Mutating a nanobody against a bacterial MoaD/ThiS family protein

The target is a small bacterial protein of the MoaD/ThiS family, whose members are known as sulfur carriers. The binder is a nanobody, a single antibody domain of 112 residues.

Target sequence: MARVKVKTFSVIRDALGADVVEVEVESPGTVGSVLDALLLKYGTALKEKIWDPEAGEMAPFLMRLNDEIIRSKFDMDRSIQDGDQIAIIFPIGGG

Starting nanobody: EVQLVESGGGLVQAGGSLRLSCVASGIILSENYVAWYRQPPGNERDWVATIYRESIHYADSVKGRFTVSRDNAKNTLYLQMNSLEPEDTATYYCWDLFRIIWGQGTLVTVSS

Co-folded model of the target and the binder:
């Protein structure tokens, strides 16, 4: 198992009810599997904040994996390790 | 409408093999982040494997025994499961992250 701390901001923090949450994913895991775990845990509350209803899919957003900026939908296969930190940086305009 | 439909589950003896299929409609699997998850009886869903473009990742628990592949012409994701063990007993789900959608699942039971 890999434990990942997820920092939340703005509307994501409001949806999850916390500034930081922790998820466990099967090792070695990926950035995508962390998002999967968040969606499994928080369900509709999280989906509503990251969904693009016009496109019918998850909206693009930025994330920080430790000290590296990564993009949703492009870097979902990036490997993660136990103790990694991810910050969800919602797109320009802050939602 | 986007839909994922799993099939190929069943009862198999330990040491046996099964191949699961996930047929997709309404999306193009090769353009999406797609994964296999499994839910053992009475437990939460666990990640099994992911395919995104040319990247394939496996959970340590299945590495060397399970193989993911994608047939783009049939828009179908496969999970080849070899050397099955009783702890592999679970409902197996196909998942697409970008559309945030699950299939209905297919049950795999591995008897000793």
């Amino acid at each position: 198992m890999a434990r990942v701390k997820v920092k939340t901001f703005s509307v994501i923090r409001d949806a999850l009810g916390a500034d930081v949450v922790e998820v466990e994913v099967e090792s070695p895991g990926t950035v995508g599997s962390v998002l999967d775990a968040l969606l499994l845990k928080y369900g509709t509350a999280l989906k509503e904040k990251i969904w693009d209803p016009e496109a019918g899919e998850m909206a693009p957003f930025l994330m920080r994996l430790n000290d590296e900026i990564i993009r949703s939908k492009f870097d979902m296969d990036r490997s993660i390790q136990d103790g990694d930190q991810i910050a969800i940086i919602f797109p320009i305009g802050g939602g | 409408e986007v839909q994922l439909v799993e099939s190929g589950g069943g009862l198999v003896q330990a040491g046996g093999s099964l191949r699961l299929s996930c047929v997709a409609s309404g999306i193009i699997l090769s353009e999406n982040y797609v994964a296999w998850y499994r839910q053992p009886p009475g437990n939460e869903r666990d990640w099994v494997a992911t395919i995104y473009r040319e990247s394939i990742h496996y959970a340590d628990s299945v590495k060397g025994r399970f193989t993911v592949s994608r047939d783009n012409a049939k828009n179908t994701l496969y999970l080849q499961m070899n050397s099955l063990e009783p702890e592999d007993t679970a409902t197996y789900y196909c998942w697409d992250l970008f559309r945030i959608i699950w299939g209905q699942g297919t049950l795999v039971t591995v008897s000793s």

Residues are numbered sequentially along each chain, not by an antibody scheme. The site on the target combines helical residues, including G32, L35, D36, L39, L40, K47 and I50, with loop residues such as E26, T30, W51, E57, M58, K73, M76 and D77.

Every structure and verdict here is a computer prediction, not an experimental measurement. Each mutant is made from and compared with the template, the best design up to that point. All mutations are in the nanobody.

Mutant 1 combines Y33F and L97Y. In CDR1, Y33 hydrogen-bonds to target T30 and the backbone of target S33, and lies against G32 and M76; in CDR3, L97 touches target L35. The mutant scores far below the template. No reliable binding pose emerges, so there are no new contacts to read. The missing hydroxyl at 33 or the added bulk at 97 could be responsible.

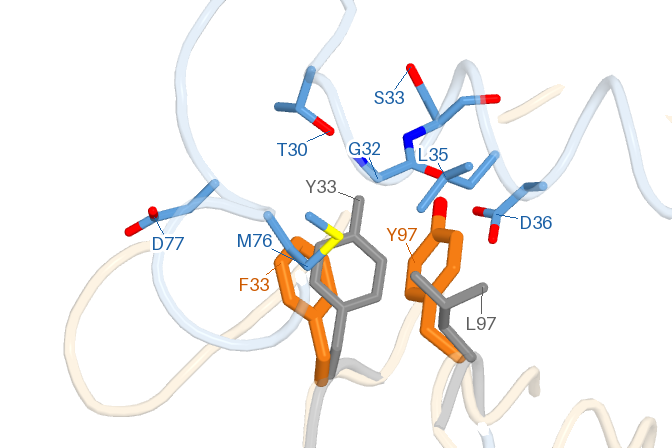
L97Y and Y33F overlaid on the template's pose near target T30, L35 and M76, with old side chains gray, new ones orange and target residues blue. Each close-up shows one of several predicted models, with close polar atoms joined by dashes; a bond that most other predictions lack is treated as absent in the text.

Mutant 2 makes Y52I and S55Y in CDR2. Both original residues rest on target D77, with Y52 hydrogen-bonding to the target's K73 backbone and S55 to D77 itself. Predicted affinity is much lower, and the nanobody cannot be placed with confidence. Tyrosine may be too large to replace the serine, though the paired change leaves that unproven.

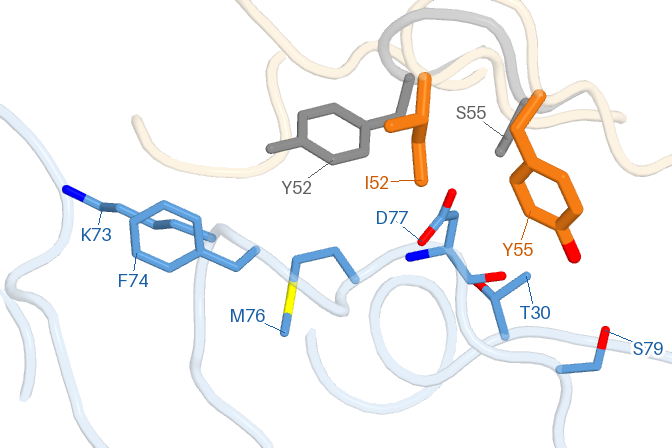
Y52I and S55Y overlaid on the template's pose beside target K73, M76 and D77.

Mutant 3 pairs Y33S with I100E. Y33 reaches target T30, G32, S33 and M76, while I100 in CDR3 nestles among target L39, K47, I50 and W51. This pair scores far below the template and has no dependable pose. Serine gives up most of the tyrosine's reach, and glutamate brings a charge into largely nonpolar surroundings; either could be costly.

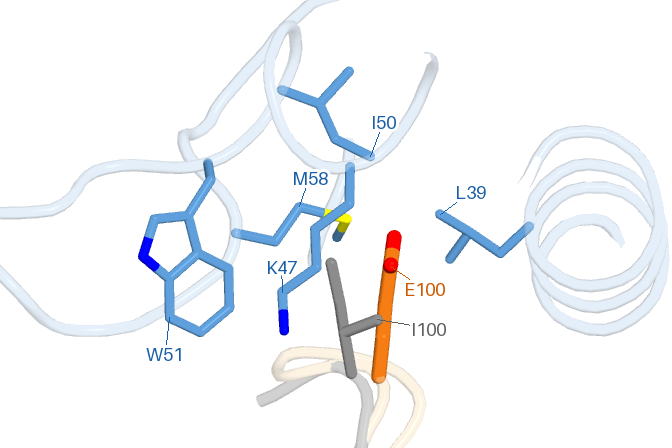
I100E overlaid on the template's pose among target L39, K47, I50 and W51.

Mutant 4 carries H57E and R99K. The nanobody's H57 leans on target T30, and its R99 forms a salt bridge with target E57. The result is a much lower predicted affinity, with the docking left uncertain. The new glutamate might be repelled by nearby target D77, or lysine might not reproduce arginine's reach and bonding geometry.

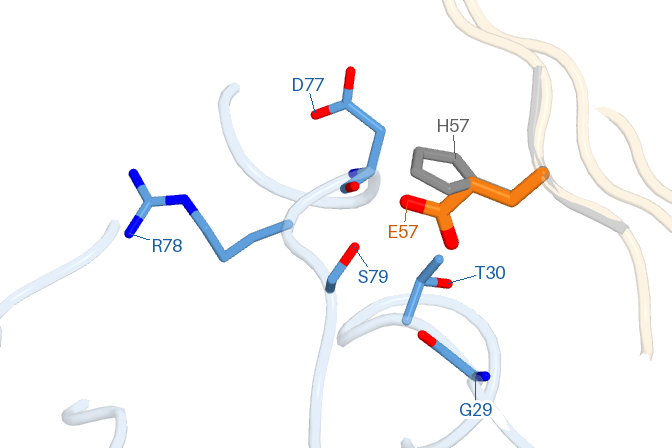
H57E overlaid on the template's pose near target T30, D77 and R78.

Mutant 5 is R53G, which removes a CDR2 side chain that has no consistent contact with the target. It scores about level with the template and is not kept. Glycine makes no lasting contact either, although nanobody W47, Y52 and H57 newly touch target S33, K73 and D77, respectively. The arginine seems to contribute little in this template.

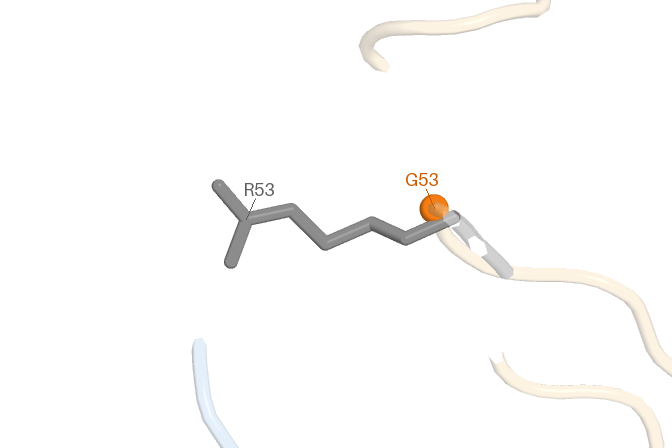
R53G, with no target residue close enough to be drawn.

Mutant 6 changes only R99, the salt-bridge partner of target E57, through R99N. Predicted affinity is lower. Asparagine merely grazes target K47, W51, G56 and E57, and the salt bridge is gone. Elsewhere, nanobody L97 and I100 gain contacts while Y37 and S55 lose some packing. A short, neutral side chain probably cannot replace the long, charged one.

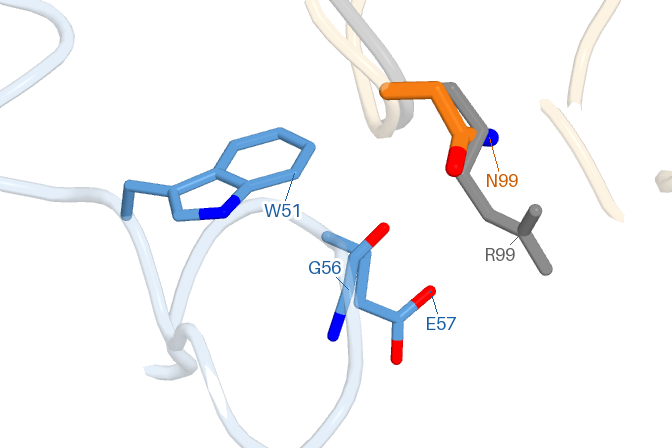
R99N beside target W51, G56 and E57.

Mutant 7 introduces I100M where isoleucine sits against target L39, K47, I50 and W51. It scores above the template. Methionine keeps those neighbors and also reaches target M58, while nanobody A59 loses its contact with target E26. A longer, unbranched, flexible side chain probably fills this hydrophobic pocket more completely. The I100M mutant becomes the template.

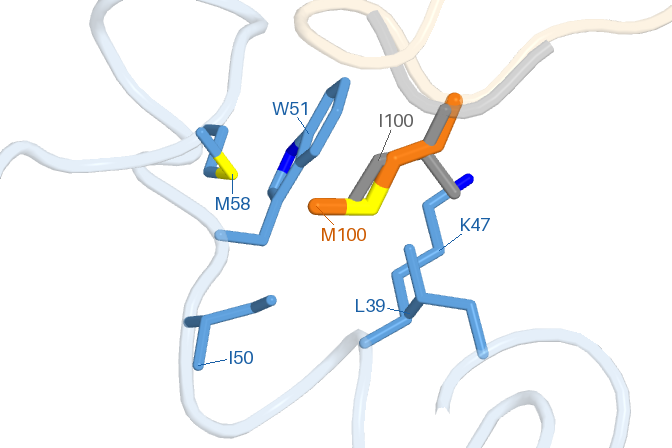
I100M among target L39, K47, I50, W51 and M58.

Mutant 8 is F98E in CDR3. F98 lies against target M58, K73 and M76, and its backbone hydrogen-bonds to that of M58. Predicted affinity is far lower, and no trustworthy complex is found. Glutamate could in principle pair with the lysine, but it probably cannot make up for losing a ring that packs between methionines.

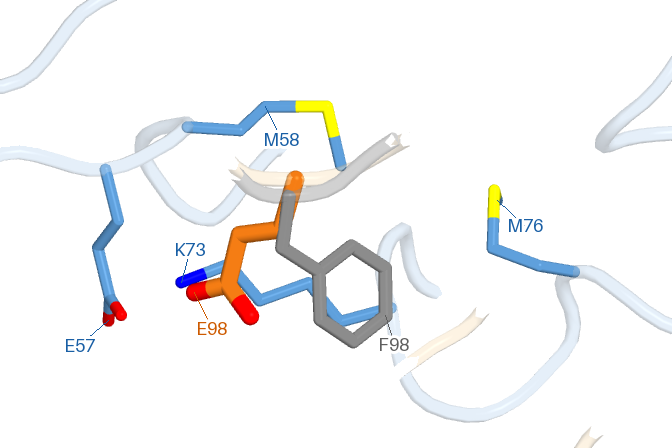
F98E overlaid on the template's pose near target M58, K73 and M76.

Mutant 9 joins S55H and L97N. S55 hydrogen-bonds to target D77, and L97 now touches both L35 and M76 of the target. The mutant scores well below the template, without a settled pose. Histidine may crowd the aspartate, or asparagine may be too polar for the leucine's nonpolar neighbors; the effects cannot be separated.

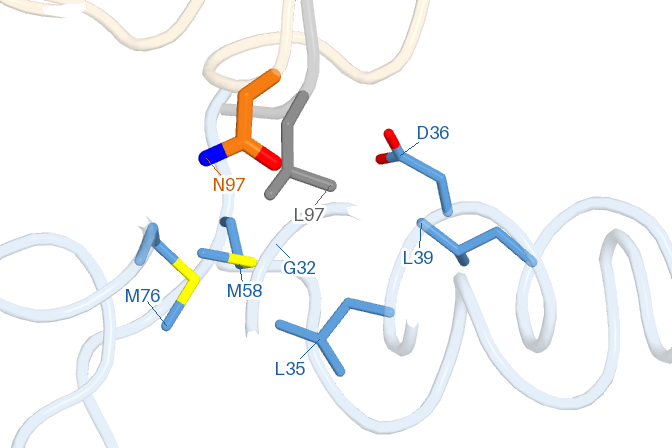
L97N overlaid on the template's pose near target L35, M58 and M76.

Mutant 10 combines Y33S and Y52K. Y33 still contacts target T30, G32, S33 and M76, while Y52 packs against target K73 and D77 and bonds to the K73 backbone. With both tyrosines replaced, predicted affinity is much lower and the binding mode is unclear. Serine may leave a gap, and a lysine at 52 would lie near the like charge of target K73.

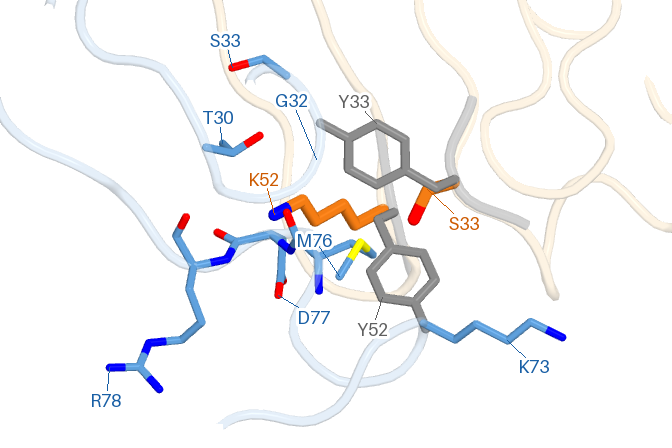
Y52K and Y33S overlaid on the template's pose near target T30, K73, M76 and D77.

Mutant 11, F98L, puts a smaller hydrophobic residue in place of the ring that touches target M58, K73 and M76. It scores far below the template, and its placement is unreliable. Hydrophobicity alone appears insufficient here, which suggests that phenylalanine's size and flat shape matter.

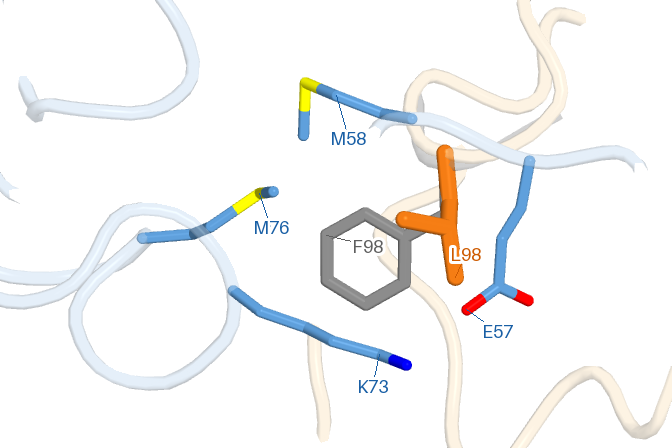
F98L beside target M58, K73 and M76.

Mutant 12, Y52F, removes the hydroxyl from the tyrosine that bonds to the target's K73 backbone and touches K73 and D77. Predicted affinity is essentially unchanged, and the template stays. Phenylalanine keeps only the packing against target D77, so the hydrogen bond seems dispensable. A bond seen in a model need not add much stability.

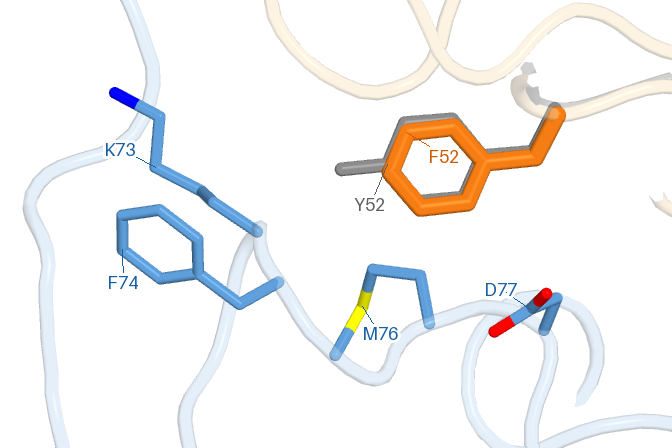
Y52F near target K73, F74, M76 and D77.

Mutant 13 places F98K at the position contacting target M58, K73 and M76. It scores far below the template, with no credible pose. Repulsion from target K73 may contribute, but acidic, aliphatic and basic replacements have all fared badly, so loss of the aromatic ring is the simpler explanation.

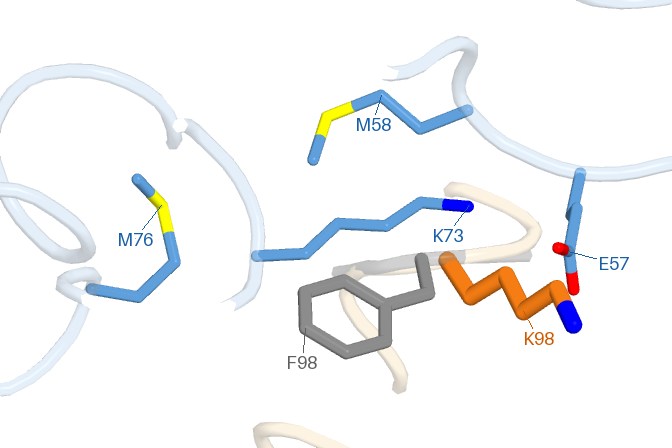
F98K overlaid on the template's pose near target E57, M58, K73 and M76.

Mutant 14 is Y33R, replacing the tyrosine that hydrogen-bonds to target T30 and the target's S33 backbone and packs against G32 and M76. Predicted affinity is higher. Arginine forms a salt bridge with target D36, stays against G32 and bonds to its backbone. Nanobody Y37 lets go of D36, Y52 reaches target M76, and D60 replaces D46 as the acidic residue near target E26, gaining a backbone hydrogen bond there. The new charge pairing probably outweighs the lost tyrosine contacts. Y33R joins I100M in the template.

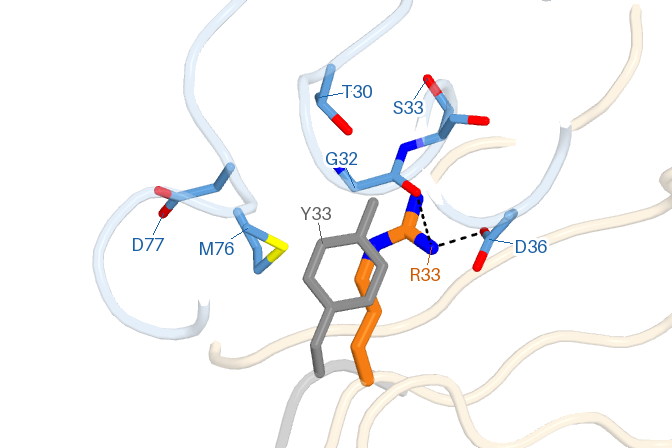
Y33R near target T30, G32, S33 and D36.

Mutant 15 makes L97R and M100R. L97 now touches target L35, M58 and M76, while M100 fills the pocket of target L39, K47, I50, W51 and M58 and has a backbone hydrogen bond with K47. The mutant scores far below the template and cannot be docked reliably. Both mutations put charge against mostly nonpolar surface, so either may be at fault.

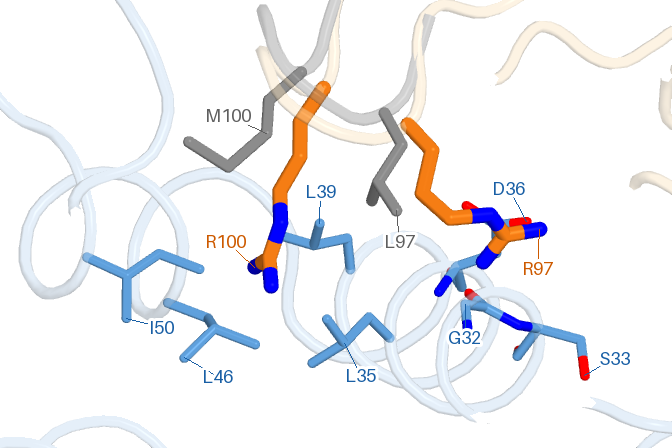
L97R and M100R overlaid on the template's pose near target L35, D36, L39 and I50.

Mutant 16 carries L97Y alone, enlarging the residue between target L35, M58 and M76. Predicted affinity is much lower, and no convincing pose remains. Tyrosine is probably too bulky for this space. The same mutation could therefore account for mutant 1, leaving the effect of Y33F unknown.

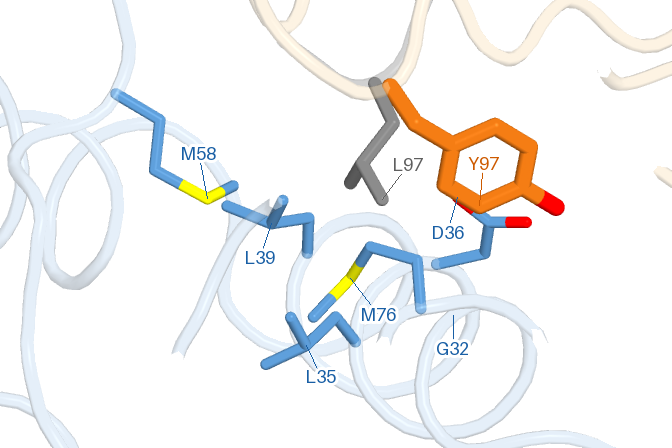
L97Y overlaid on the template's pose near target L35, M58 and M76.

Mutant 17 combines Y52I and Y58H in CDR2. Y52 bonds to the target's K73 backbone and rests on M76 and D77, whereas nanobody Y58 has no persistent target contact. The mutant scores above the template. Isoleucine keeps the packing without the hydrogen bond, and histidine just brushes target S27 and P28. Nanobody Y37 regains target D36, W47 reaches target P28, and D60 leaves target E26, giving up a bond but perhaps easing repulsion. Neither mutation can be credited alone, and both enter the template. That Y52I is tolerated here points to S55Y as the problem in mutant 2, although the templates differ.

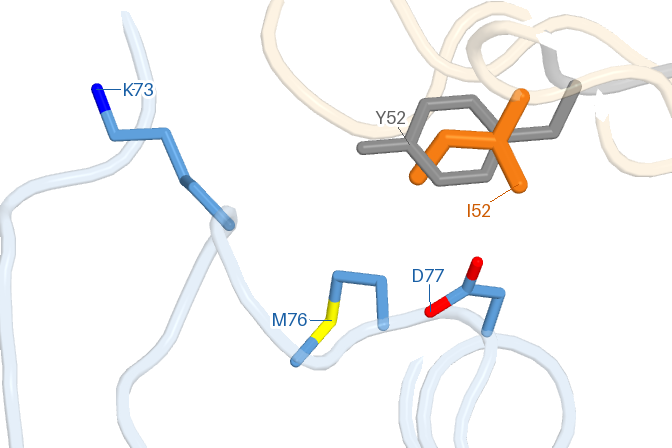
Y52I beside target K73, M76 and D77.

Mutant 18 is R99V. The arginine packs against target E57, forms a salt bridge with it and now also bonds to the target's G56 backbone. Predicted affinity is far lower, with the complex poorly defined. Valine's side chain offers neither charge nor hydrogen bonds, and the result agrees with R99N in suggesting that arginine's polar interactions matter.

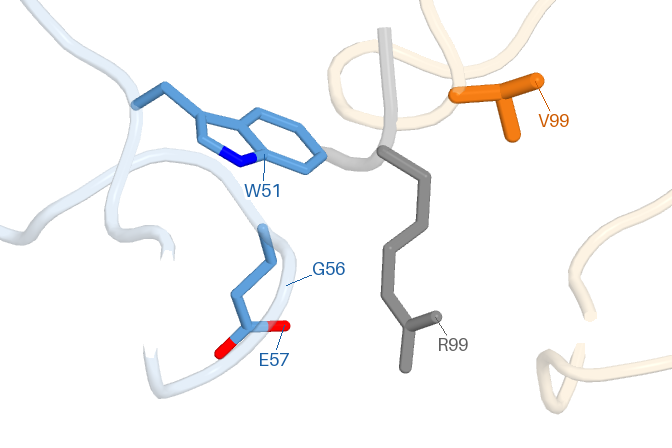
R99V overlaid on the template's pose near target W51, G56 and E57.

Mutant 19, L97F, exchanges the leucine against target L35 and M76 for a nonpolar ring. It scores far below the template and yields no secure pose. Since phenylalanine fares as poorly as tyrosine, the likely obstacle is the ring's size and shape rather than the hydroxyl.

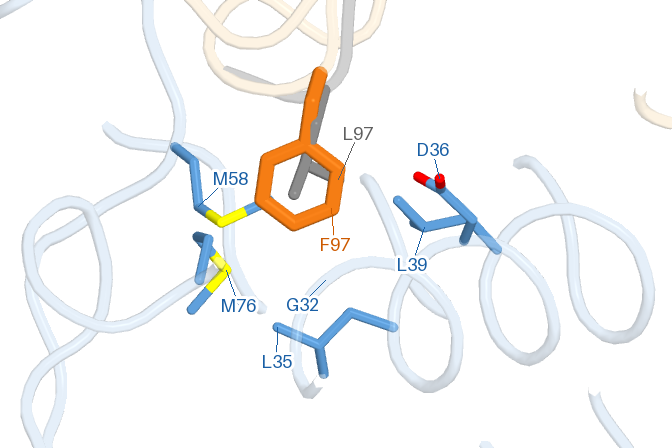
L97F near target L35, M58 and M76.

The best design overall is mutant 17, which carries Y33R, Y52I, Y58H and I100M. It scores far above the starting nanobody, and its interface is predicted with confidence.

Final nanobody: EVQLVESGGGLVQAGGSLRLSCVASGIILSENRVAWYRQPPGNERDWVATIIRESIHHADSVKGRFTVSRDNAKNTLYLQMNSLEPEDTATYYCWDLFRMIWGQGTLVTVSS

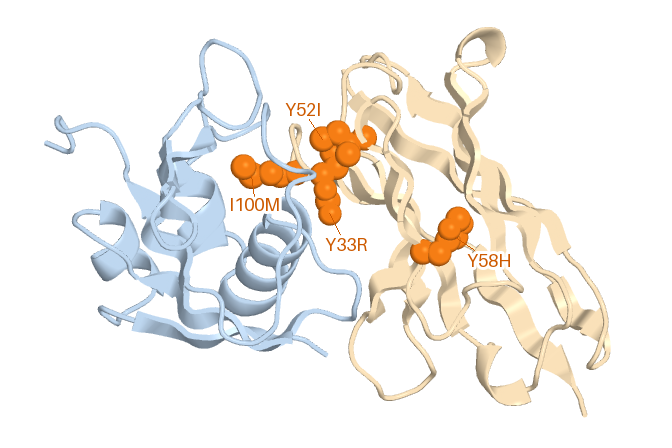
The final complex, with the target pale blue, the nanobody pale orange and the side chains that differ from the start as orange spheres.

For this target, the predictions favor a closely fitted hydrophobic CDR3: leucine at 97 against target L35 and M76, phenylalanine at 98 against target M58, K73 and M76, and methionine at 100 in the pocket around target L39, I50 and W51. Beside this core they favor long, positive side chains facing acidic ones, with nanobody R33 meeting target D36 and R99 meeting target E57. Nanobody Y37 and W95 also hydrogen-bond to D36, and W102 covers target L40, though none of these was mutated.

CDR2 is more forgiving in places. Position 52 accepts nonpolar packing without a hydrogen bond, and the preferred design pairs isoleucine there with histidine at 58. The small S55 stays bonded to target D77. Nanobody R53 also forms a salt bridge with D77 in the final model, so its earlier dispensability may no longer hold.

The predictions most clearly disfavor a ring at 97, a nonaromatic residue at 98 and a short, neutral residue at 99. Charge at 97 or 100, bulk at 55 and serine at 33 also look unfavorable, but that evidence comes only from paired mutations.